Q: The target is a DUF6273 domain-containing protein from Eubacteriales: MKKEITTTTAPAIEAGAKFTFGGIDWIALEVAPDYVLSLAADVIEQRAFDTKEKNDFASSSLRAYLNGEFLKRLVKAGAPEAAFIPLNIDLTSDDGLKDYGTDTAKIGLISCEQYRRFRSIIPNASDWWWTCTPYSTERNGYARIVRYVSTDGTLLSNYAYHGSSGVRPLCCLKSEILVSAYDEEAKKRSDALDMMKHLAAAFDVKPEEVFSEGRE

The starting nanobody, numbered sequentially along its chain, is: EVQLVESGGGLVQPGGSLRLSCAASGFSILDFDVAWFRQAPGKEREGVSGIDPYRGDAYYADSVKGRFTISSDNAKNTVYLQMNSLRPEDTAVYYCAMMLDFSPDRLSERGYGYWGKGTLVTVSS

The predicted pose of the binder on its target:
């Protein structure tokens, strides 16, 4: 039986696990050998679903923001753009109409169907937040109403133009890039510890003296 | 913290008028419908009037149409209910609330929250 190597560890990412990537915390919703479907662990900001009052995510100002300015912020914070597998975003309305079809984007929002499926591992958020699910569509006169989640986890509905609802992004990350980013951070930590050991040795200072509570 | 504070209630004779105010804080009235409800002694609370201040879309219960007018002052984050031609059956505690959950029946209290403490309106001789 082959012994696991214990000198280099990457955390095992399982469904429900929290991890940091691109400067924000995520919850792993679904884990496969080659991808991790990830939801932001909490609301990251408040923003209207669409400044032109439409509940179609594909044409929304929120989609444009998430895949423009927000994605650039994730990249700047260390999440390479290549890590993001485009989502297939189902825009079926909560009453079952397929008028908006699907959308493909690197950053999206969870649907009501996905929320129900993963409910047991999704923590309640600090504010209410958008899903991508329309209440209904223009066919029934409801092209402006979007499903959202309250702070106690209840699914509710509100107007797409309201700017007080939170944003909780969804993304699909390549497992190999996520593991590589973690390994790089672990290496930086190890290198820093090695440097401190070399400095301590060079000046005849014990490592515990560097980190001990030596103040008043 | 979301808060709604009603004011403007009082005693008035039949045929008189009152103007109620609902001052909102902790949210923008441009983001949510605000509605007035009332509860008469021994009765269930019922919807009176509501408004979507962003679009200026006002709606009314049949019992108050033509007599009551709802409006908003978005700069003051305040919703008003102008009540004219008051009748004894308008006697009630009037509450304002914020719509948390859209419903096609926008005067159903089920979708409303953050209720104020209410203001008493008494219509009698």
């Amino acid at each position: 039986m082959k012994k696991e190597i214990t000198t280099t560890t990457a955390p095992a990412i399982e469904a429900g696990a929290k991890f940091t990537f691109g400067g924000i915390d995520w919850i792993a919703l679904e884990v496969a050998p080659d991808y991790v479907l990830s939801l932001a662990a909490d609301v990251i900001e408040q923003r209207a679903f669409d400044t032109k009052e439409k509940n179609d995510f594909a044409s929304s100002s929120l989609r444009a923001y998430l895949n423009g300015e927000f994605l650039k912020r994730l990249v700047k914070a260390g999440a390479p753009e290549a890590a993001f597998i485009p989502l297939n975003i189902d825009l079926t309305s909560d009453d079952g109409l397929k008028d908006y079809g699907t959308d493909t984007a690197k950053i999206g929002l969870i649907s009501c169907e996905q929320y129900r499926r993963f409910r047991s591992i999704i923590p309640n958020a600090s504010d209410w937040w958008w899903t991508c699910t329309p209440y209904s569509t223009e066919r029934n006169g409801y092209a402006r109403i979007v499903r959202y989640v309250s702070t106690d986890g209840t699914l509710l509905s509100n107007y797409a133009y309201h700017g007080s609802s939170g944003v909780r992004p969804l993304c699909c990350l390549k497992s190999e890039i996520l593991v590589s980013a973690y390994d790089e951070e672990a290496k930086k930590r190890s290198d820093a510890l090695d440097m401190m050991k070399h400095l301590a040795a060079a000046f005849d200072v014990k490592p515990e003296e560097v980190f001990s509570e030596g103040r008043e | 913290e979301v808060q709604l504070v009603e004011s403007g209630g009082g005693l008035v004779q039949p045929g008189g008028s009152l103007r109620l105010s609902c001052a909102a804080s902790g949210f923008s009235i441009l983001d949510f419908d605000v509605a007035w409800f009332r509860q008469a002694p021994g009765k269930e609370r019922e919807g009176v009037s509501g408004i979507d201040p962003y679009r200026g879309d006002a709606y009314y219960a049949d019992s108050v149409k033509g007599r009551f007018t709802i409006s908003s002052d978005n700069a003051k984050n305040t919703v008003y209910l102008q009540m004219n031609s008051l009748r004894p059956e308008d006697t009630a505690v009037y509450y304002c609330a914020m719509m948390l959950d859209f419903s096609p029946d926008r005067l159903s209290e089920r979708g409303y929250g953050y209720w104020g403490k209410g203001t008493l309106v008494t219509v009698s001789s």

A: Every structure and binding outcome here is computed, not measured.

Q: What happens when a candidate changes the binder's leucine 30 to arginine and valine 34 to isoleucine?

A: Predicted affinity holds about level, so the starting design remains the baseline. In CDR1, position 30 trades a glancing contact with the target's Tyr161 for one with His162, and position 34 has no consistent partner either way.

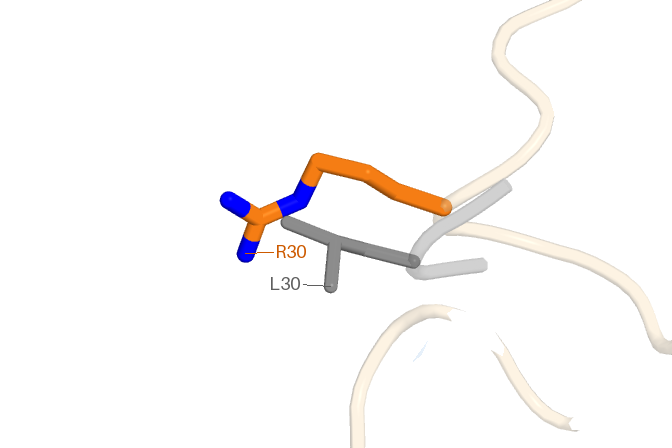
Leucine 30 to arginine, old side chain gray and new orange, with no target residue (blue in other close-ups) near enough to draw. Each close-up shows one of several predicted models, with close polar atoms joined by dashes; the description keeps to bonds found in a majority of the models.

Q: And aspartate 52 to tyrosine with tyrosine 54 to histidine, in CDR2?

A: The modelled interface improves, and both changes enter the baseline. Asp52 hydrogen-bonds to the target's Tyr161, whereas Tyr52 reaches Glu53 with a hydrogen bond and rests against it and Tyr159. His54 keeps the old tyrosine's contact with Tyr161 but loses its bond to Glu53. The binder's Met99 also gains a backbone hydrogen bond to the target's Asn158, and Leu100 settles against Trp128 and Leu156. Fuller packing may explain the gain, but neither change can be credited alone.

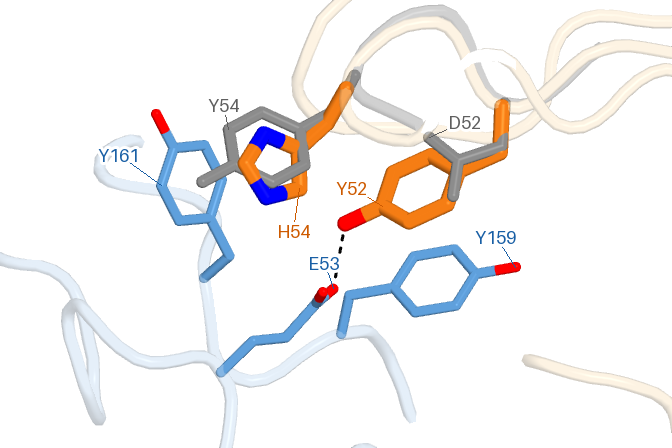
Aspartate 52 to tyrosine and tyrosine 54 to histidine, with target Glu53, Tyr159 and Tyr161.

Q: In CDR3, how about aspartate 101 to leucine and phenylalanine 102 to leucine?

A: Predicted affinity falls sharply, and the binder cannot be placed reliably. In the baseline, Asp101 hydrogen-bonds to the backbone of the target's Ser157, while Phe102 nestles among Tyr135, Tyr142 and Ile145. Leucine offers neither a polar group nor a ring, which may matter.

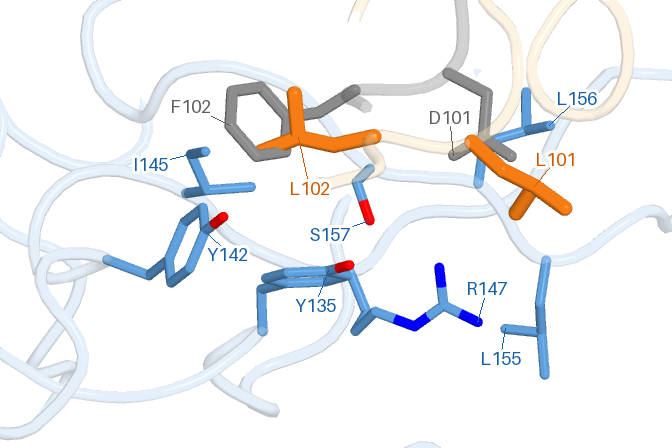
Leucines replacing aspartate 101 and phenylalanine 102, near target Tyr135, Tyr142, Ile145 and Ser157.

Q: What about aspartate 31 to tyrosine plus tyrosine 52 to methionine?

A: The modelled interface deteriorates. Tyr31 spreads along the target's Tyr161 to Ser164 but lacks aspartate's hydrogen bond to Ser164. Met52 gives up Glu53 and only grazes Tyr159, and the binder's backbone bonds to the target's Asn158 disappear.

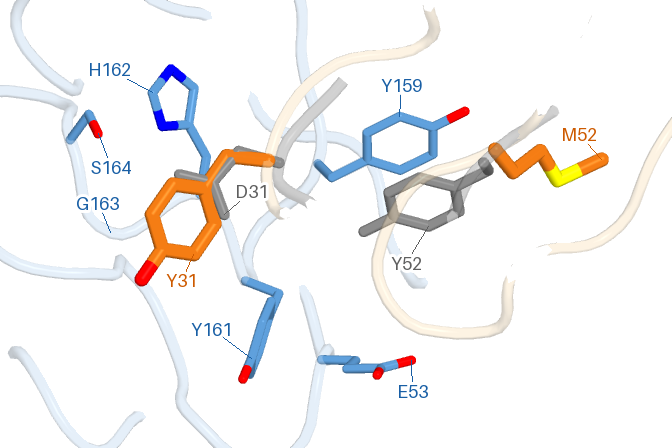
Aspartate 31 to tyrosine and tyrosine 52 to methionine, with target Glu53, Tyr159 and Tyr161 to Ser164.

Q: Suppose a candidate combines aspartate 31 to arginine with phenylalanine 102 to leucine?

A: There is a large fall in predicted affinity. Arg31 leaves the target's His162 and forms a salt bridge with Asp127. Leu102 keeps the backbone bond to the target's Ser157 but loses Tyr135 and Tyr142, suggesting that the ring's reach matters more than the new charge pairing.

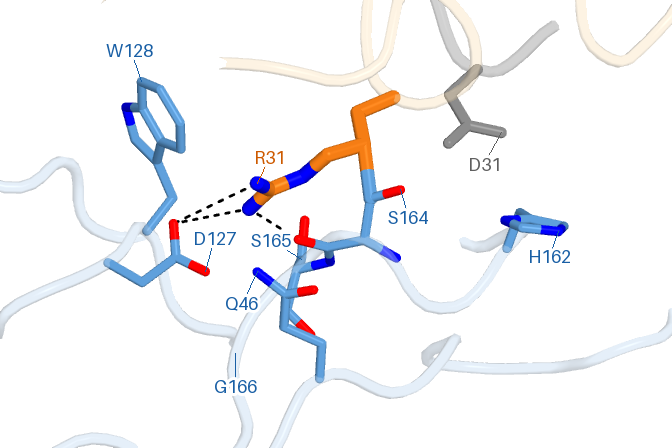
Aspartate 31 to arginine, with target Asp127, Trp128, His162 and Ser164.

Q: How do tyrosine 52 to phenylalanine and aspartate 101 to histidine fare?

A: The modelled interface deteriorates badly. Phe52 still meets the target's Tyr159 but has no hydroxyl for Glu53. His101 stays against Leu156 without bonding to Ser157. Each keeps some packing and sheds a hydrogen bond, a plausible source of the loss.

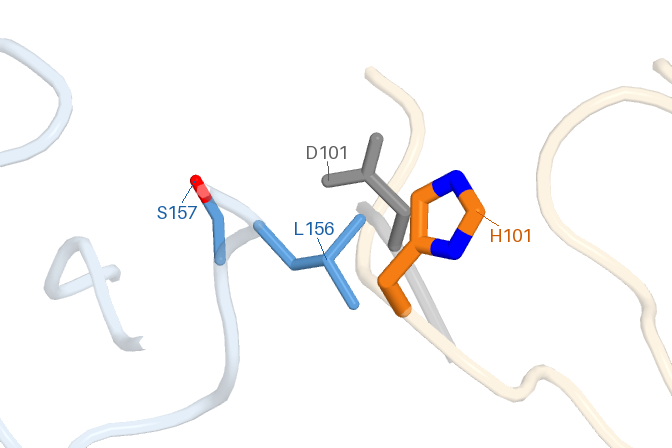
Aspartate 101 to histidine, beside target Leu156 and Ser157.

Q: And aspartate 101 to phenylalanine with tyrosine 114 to valine, both in CDR3?

A: Predicted affinity falls. Phe101 adds contact with the target's Trp128 but forfeits the Ser157 bond, and Val114 loses tyrosine's faint touch on Trp128. The binder's Asp31 also lets go of the target's His162 and Ser164, so the effects extend into CDR1.

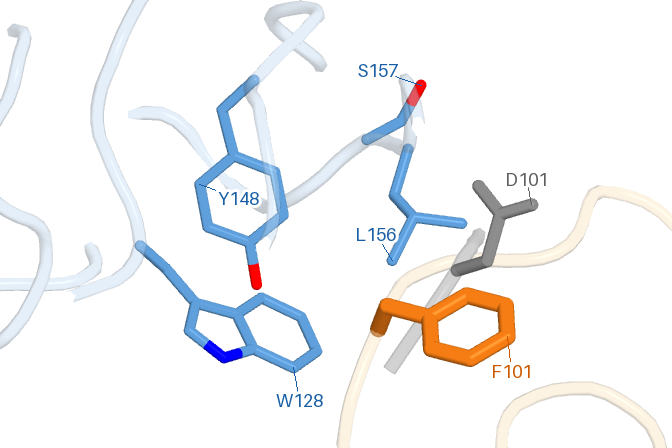
Aspartate 101 to phenylalanine, with target Trp128, Tyr148, Leu156 and Ser157.

Q: What comes of aspartate 31 to glycine and aspartate 101 to glutamate?

A: The modelled interface is essentially as good as before, and the baseline stays. Glu101 preserves the bond to the target's Ser157 backbone, as a carboxylate can. Gly31 loses the Ser164 bond and merely brushes the surface, suggesting that bond is dispensable.

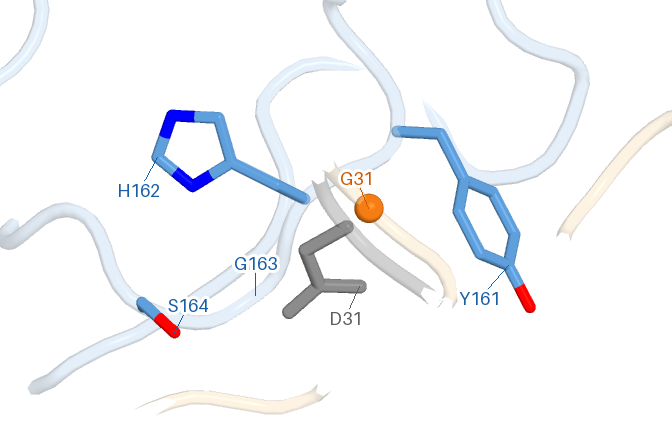
Aspartate 31 to glycine, beside target Tyr161 to Ser164.

Q: What if the changes are aspartate 31 to asparagine and tyrosine 52 to phenylalanine?

A: Predicted affinity falls. Asn31 retains aspartate's contacts with the target's His162 and Ser164 and adds a bond to the Gly163 backbone. Phe52 again loses Glu53, making the missing hydroxyl the likelier cause, though it is not isolated.

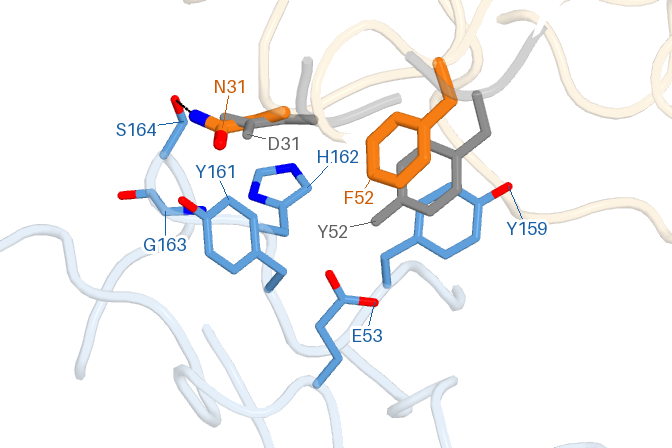
Aspartate 31 to asparagine and tyrosine 52 to phenylalanine, with target Glu53, Tyr159, His162, Gly163 and Ser164.

Q: And tyrosine 52 to phenylalanine alongside methionine 99 to phenylalanine?

A: A steep deterioration of the modelled interface follows. Phe99, in CDR3, lies against the target's Asn158 and Tyr159 without methionine's backbone bond. Phe52 moves from Glu53 and Tyr159 to His162, which the binder's Asp31 and Phe32 abandon, suggesting a shifted binding position.

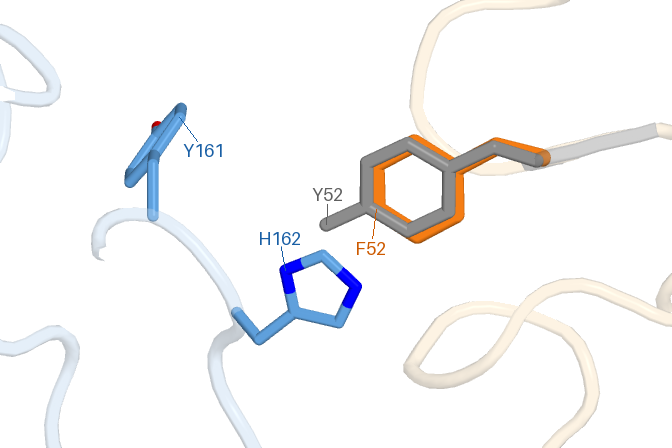
Tyrosine 52 to phenylalanine, with the old binder overlaid on the new pose, near target Tyr161 and His162.

Q: What do aspartate 31 to arginine and aspartate 33 to tyrosine do?

A: Predicted affinity falls a long way. Both keep their packing partners, the target's His162 and Tyr159 respectively, but lose their hydrogen bonds to Ser164 and Tyr159. Since glycine at 31 is tolerated, the cost may lie at 33 or in arginine's positive charge.

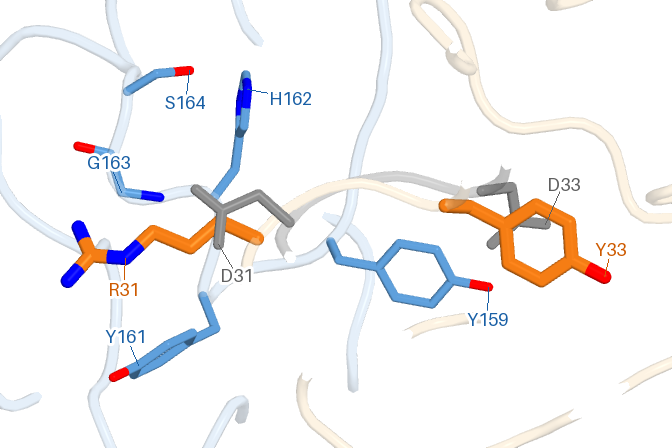
Aspartate 31 to arginine and aspartate 33 to tyrosine, with target Tyr159, His162 and Ser164.

Q: How does a candidate with phenylalanine 32 to glutamate and proline 104 to glycine do?

A: The modelled interface deteriorates severely, with no trustworthy binding position. In the baseline, Phe32 sits against the target's Trp128, Asn158 and His162, and Pro104 against Tyr142. Glutamate would put charge on a largely aromatic patch, and glycine could loosen CDR3.

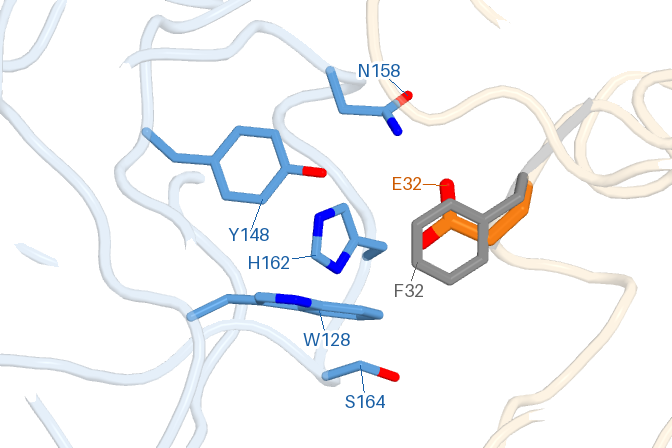
Phenylalanine 32 to glutamate, overlaid on the baseline pose, near target Trp128, Asn158 and His162.

Q: And tyrosine 52 to alanine with proline 104 to leucine?

A: Predicted affinity falls heavily. Ala52 loses the target's Glu53 and Tyr159, Leu104 loses Tyr142, and neither finds a new partner. The binder's His54 picks up a bond to Glu53, but its Asp33 detaches from Tyr159.

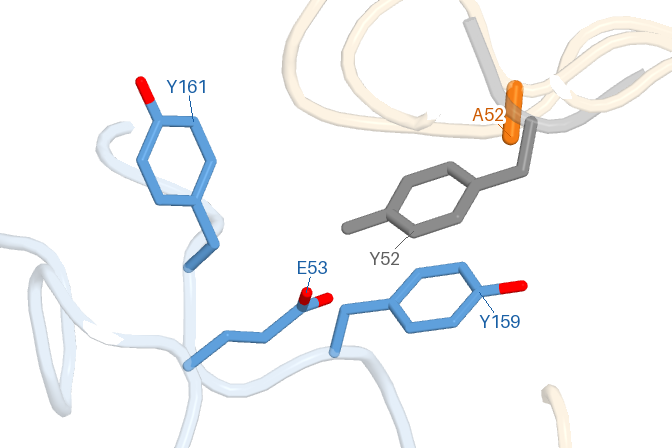
Tyrosine 52 to alanine, with target Glu53, Tyr159 and Tyr161.

Q: What about tyrosine 52 to threonine and leucine 100 to serine?

A: The modelled interface deteriorates. Thr52 has a hydroxyl but is apparently too short to reach the target's Glu53. Ser100 keeps its backbone bond to the target's Tyr148, while losing the one to Asn158 and leucine's hydrophobic contact with Trp128 and Leu156.

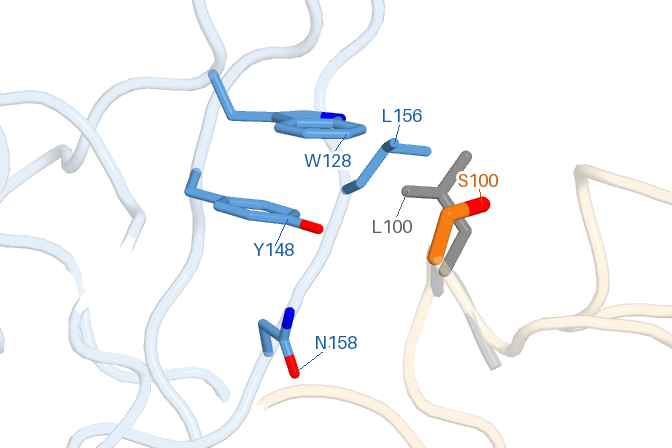
Leucine 100 to serine, among target Trp128, Tyr148, Leu156 and Asn158.

Q: Where do aspartate 31 to phenylalanine and arginine 106 to leucine lead?

A: Predicted affinity hardly moves, so the baseline stands. Phe31 swaps the bond to the target's Ser164 for broader contact along Tyr161 to Gly163. Leu106, in CDR3, gives up only a marginal touch on Tyr159. The added packing may offset losses elsewhere, including the binder's Met99 bond to the target's Asn158.

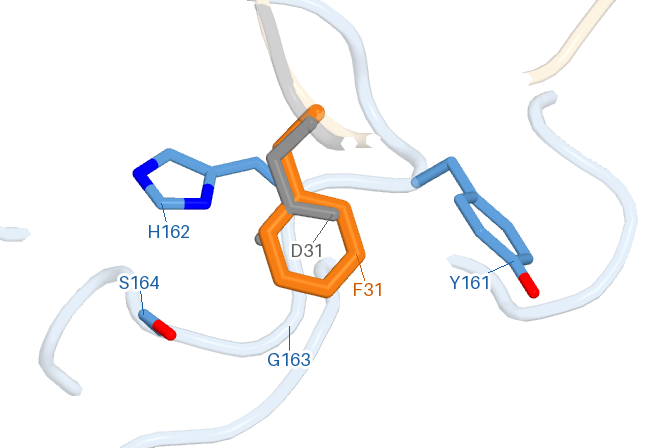
Aspartate 31 to phenylalanine, beside target Tyr161 to Ser164.

Q: And leucine 30 to alanine with aspartate 31 to glutamate?

A: Predicted affinity rises, and both changes join the baseline. Position 30 has no lasting target contact before or after. Glu31 keeps the target's His162, adds Tyr161, and hydrogen-bonds to the Gly163 backbone instead of Ser164. Its extra length plausibly helps, though alanine may contribute indirectly.

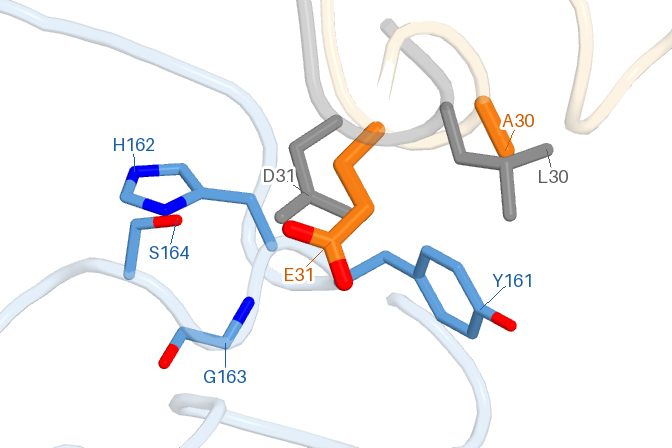
Aspartate 31 to glutamate and leucine 30 to alanine, with target Tyr161 to Ser164.

Q: Which design is best overall?

A: That last candidate, carrying Ala30, Glu31, Tyr52 and His54. Its interface is confidently modelled, and its predicted affinity is far above the start. Its sequence is: EVQLVESGGGLVQPGGSLRLSCAASGFSIAEFDVAWFRQAPGKEREGVSGIYPHRGDAYYADSVKGRFTISSDNAKNTVYLQMNSLRPEDTAVYYCAMMLDFSPDRLSERGYGYWGKGTLVTVSS

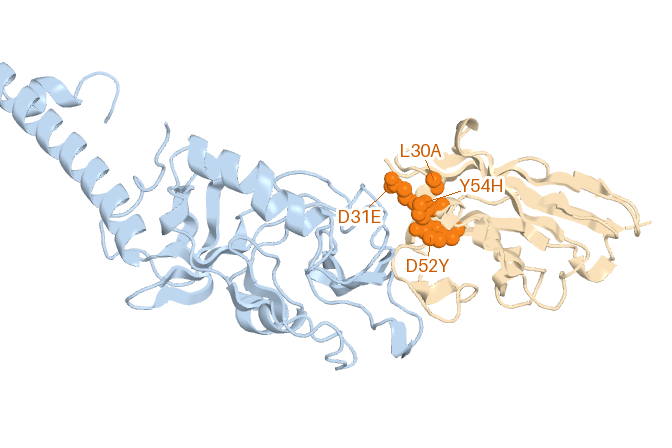
The final complex, target pale blue and binder pale orange, with side chains that differ from the start as orange spheres.

Q: What does this target want from a binder?

A: The predictions favor a CDR3 hydrogen-bonded along the target's Ser157 and Asn158. That loop does best with hydrophobic Leu100 by Trp128, an acidic side chain at 101, aromatic Phe102 among Tyr135, Tyr142 and Ile145, and Pro104 against Tyr142.

In the binder's other loops, they favor Tyr52, whose ring meets the target's Tyr159 and whose hydroxyl reaches Glu53, with His54 against Tyr161. Phe32 covers Trp128 and His162, and Asp33 bonds to Tyr159. Position 31 accepts varied side chains, with glutamate in the best design.

Since the changes come in pairs, individual effects remain inferences. The predictions argue against replacing Tyr52, removing the acid at 33 or 101, shrinking Leu100 or Phe102, swapping out Pro104, and placing arginine at 31, charge at 32 or a ring at 99.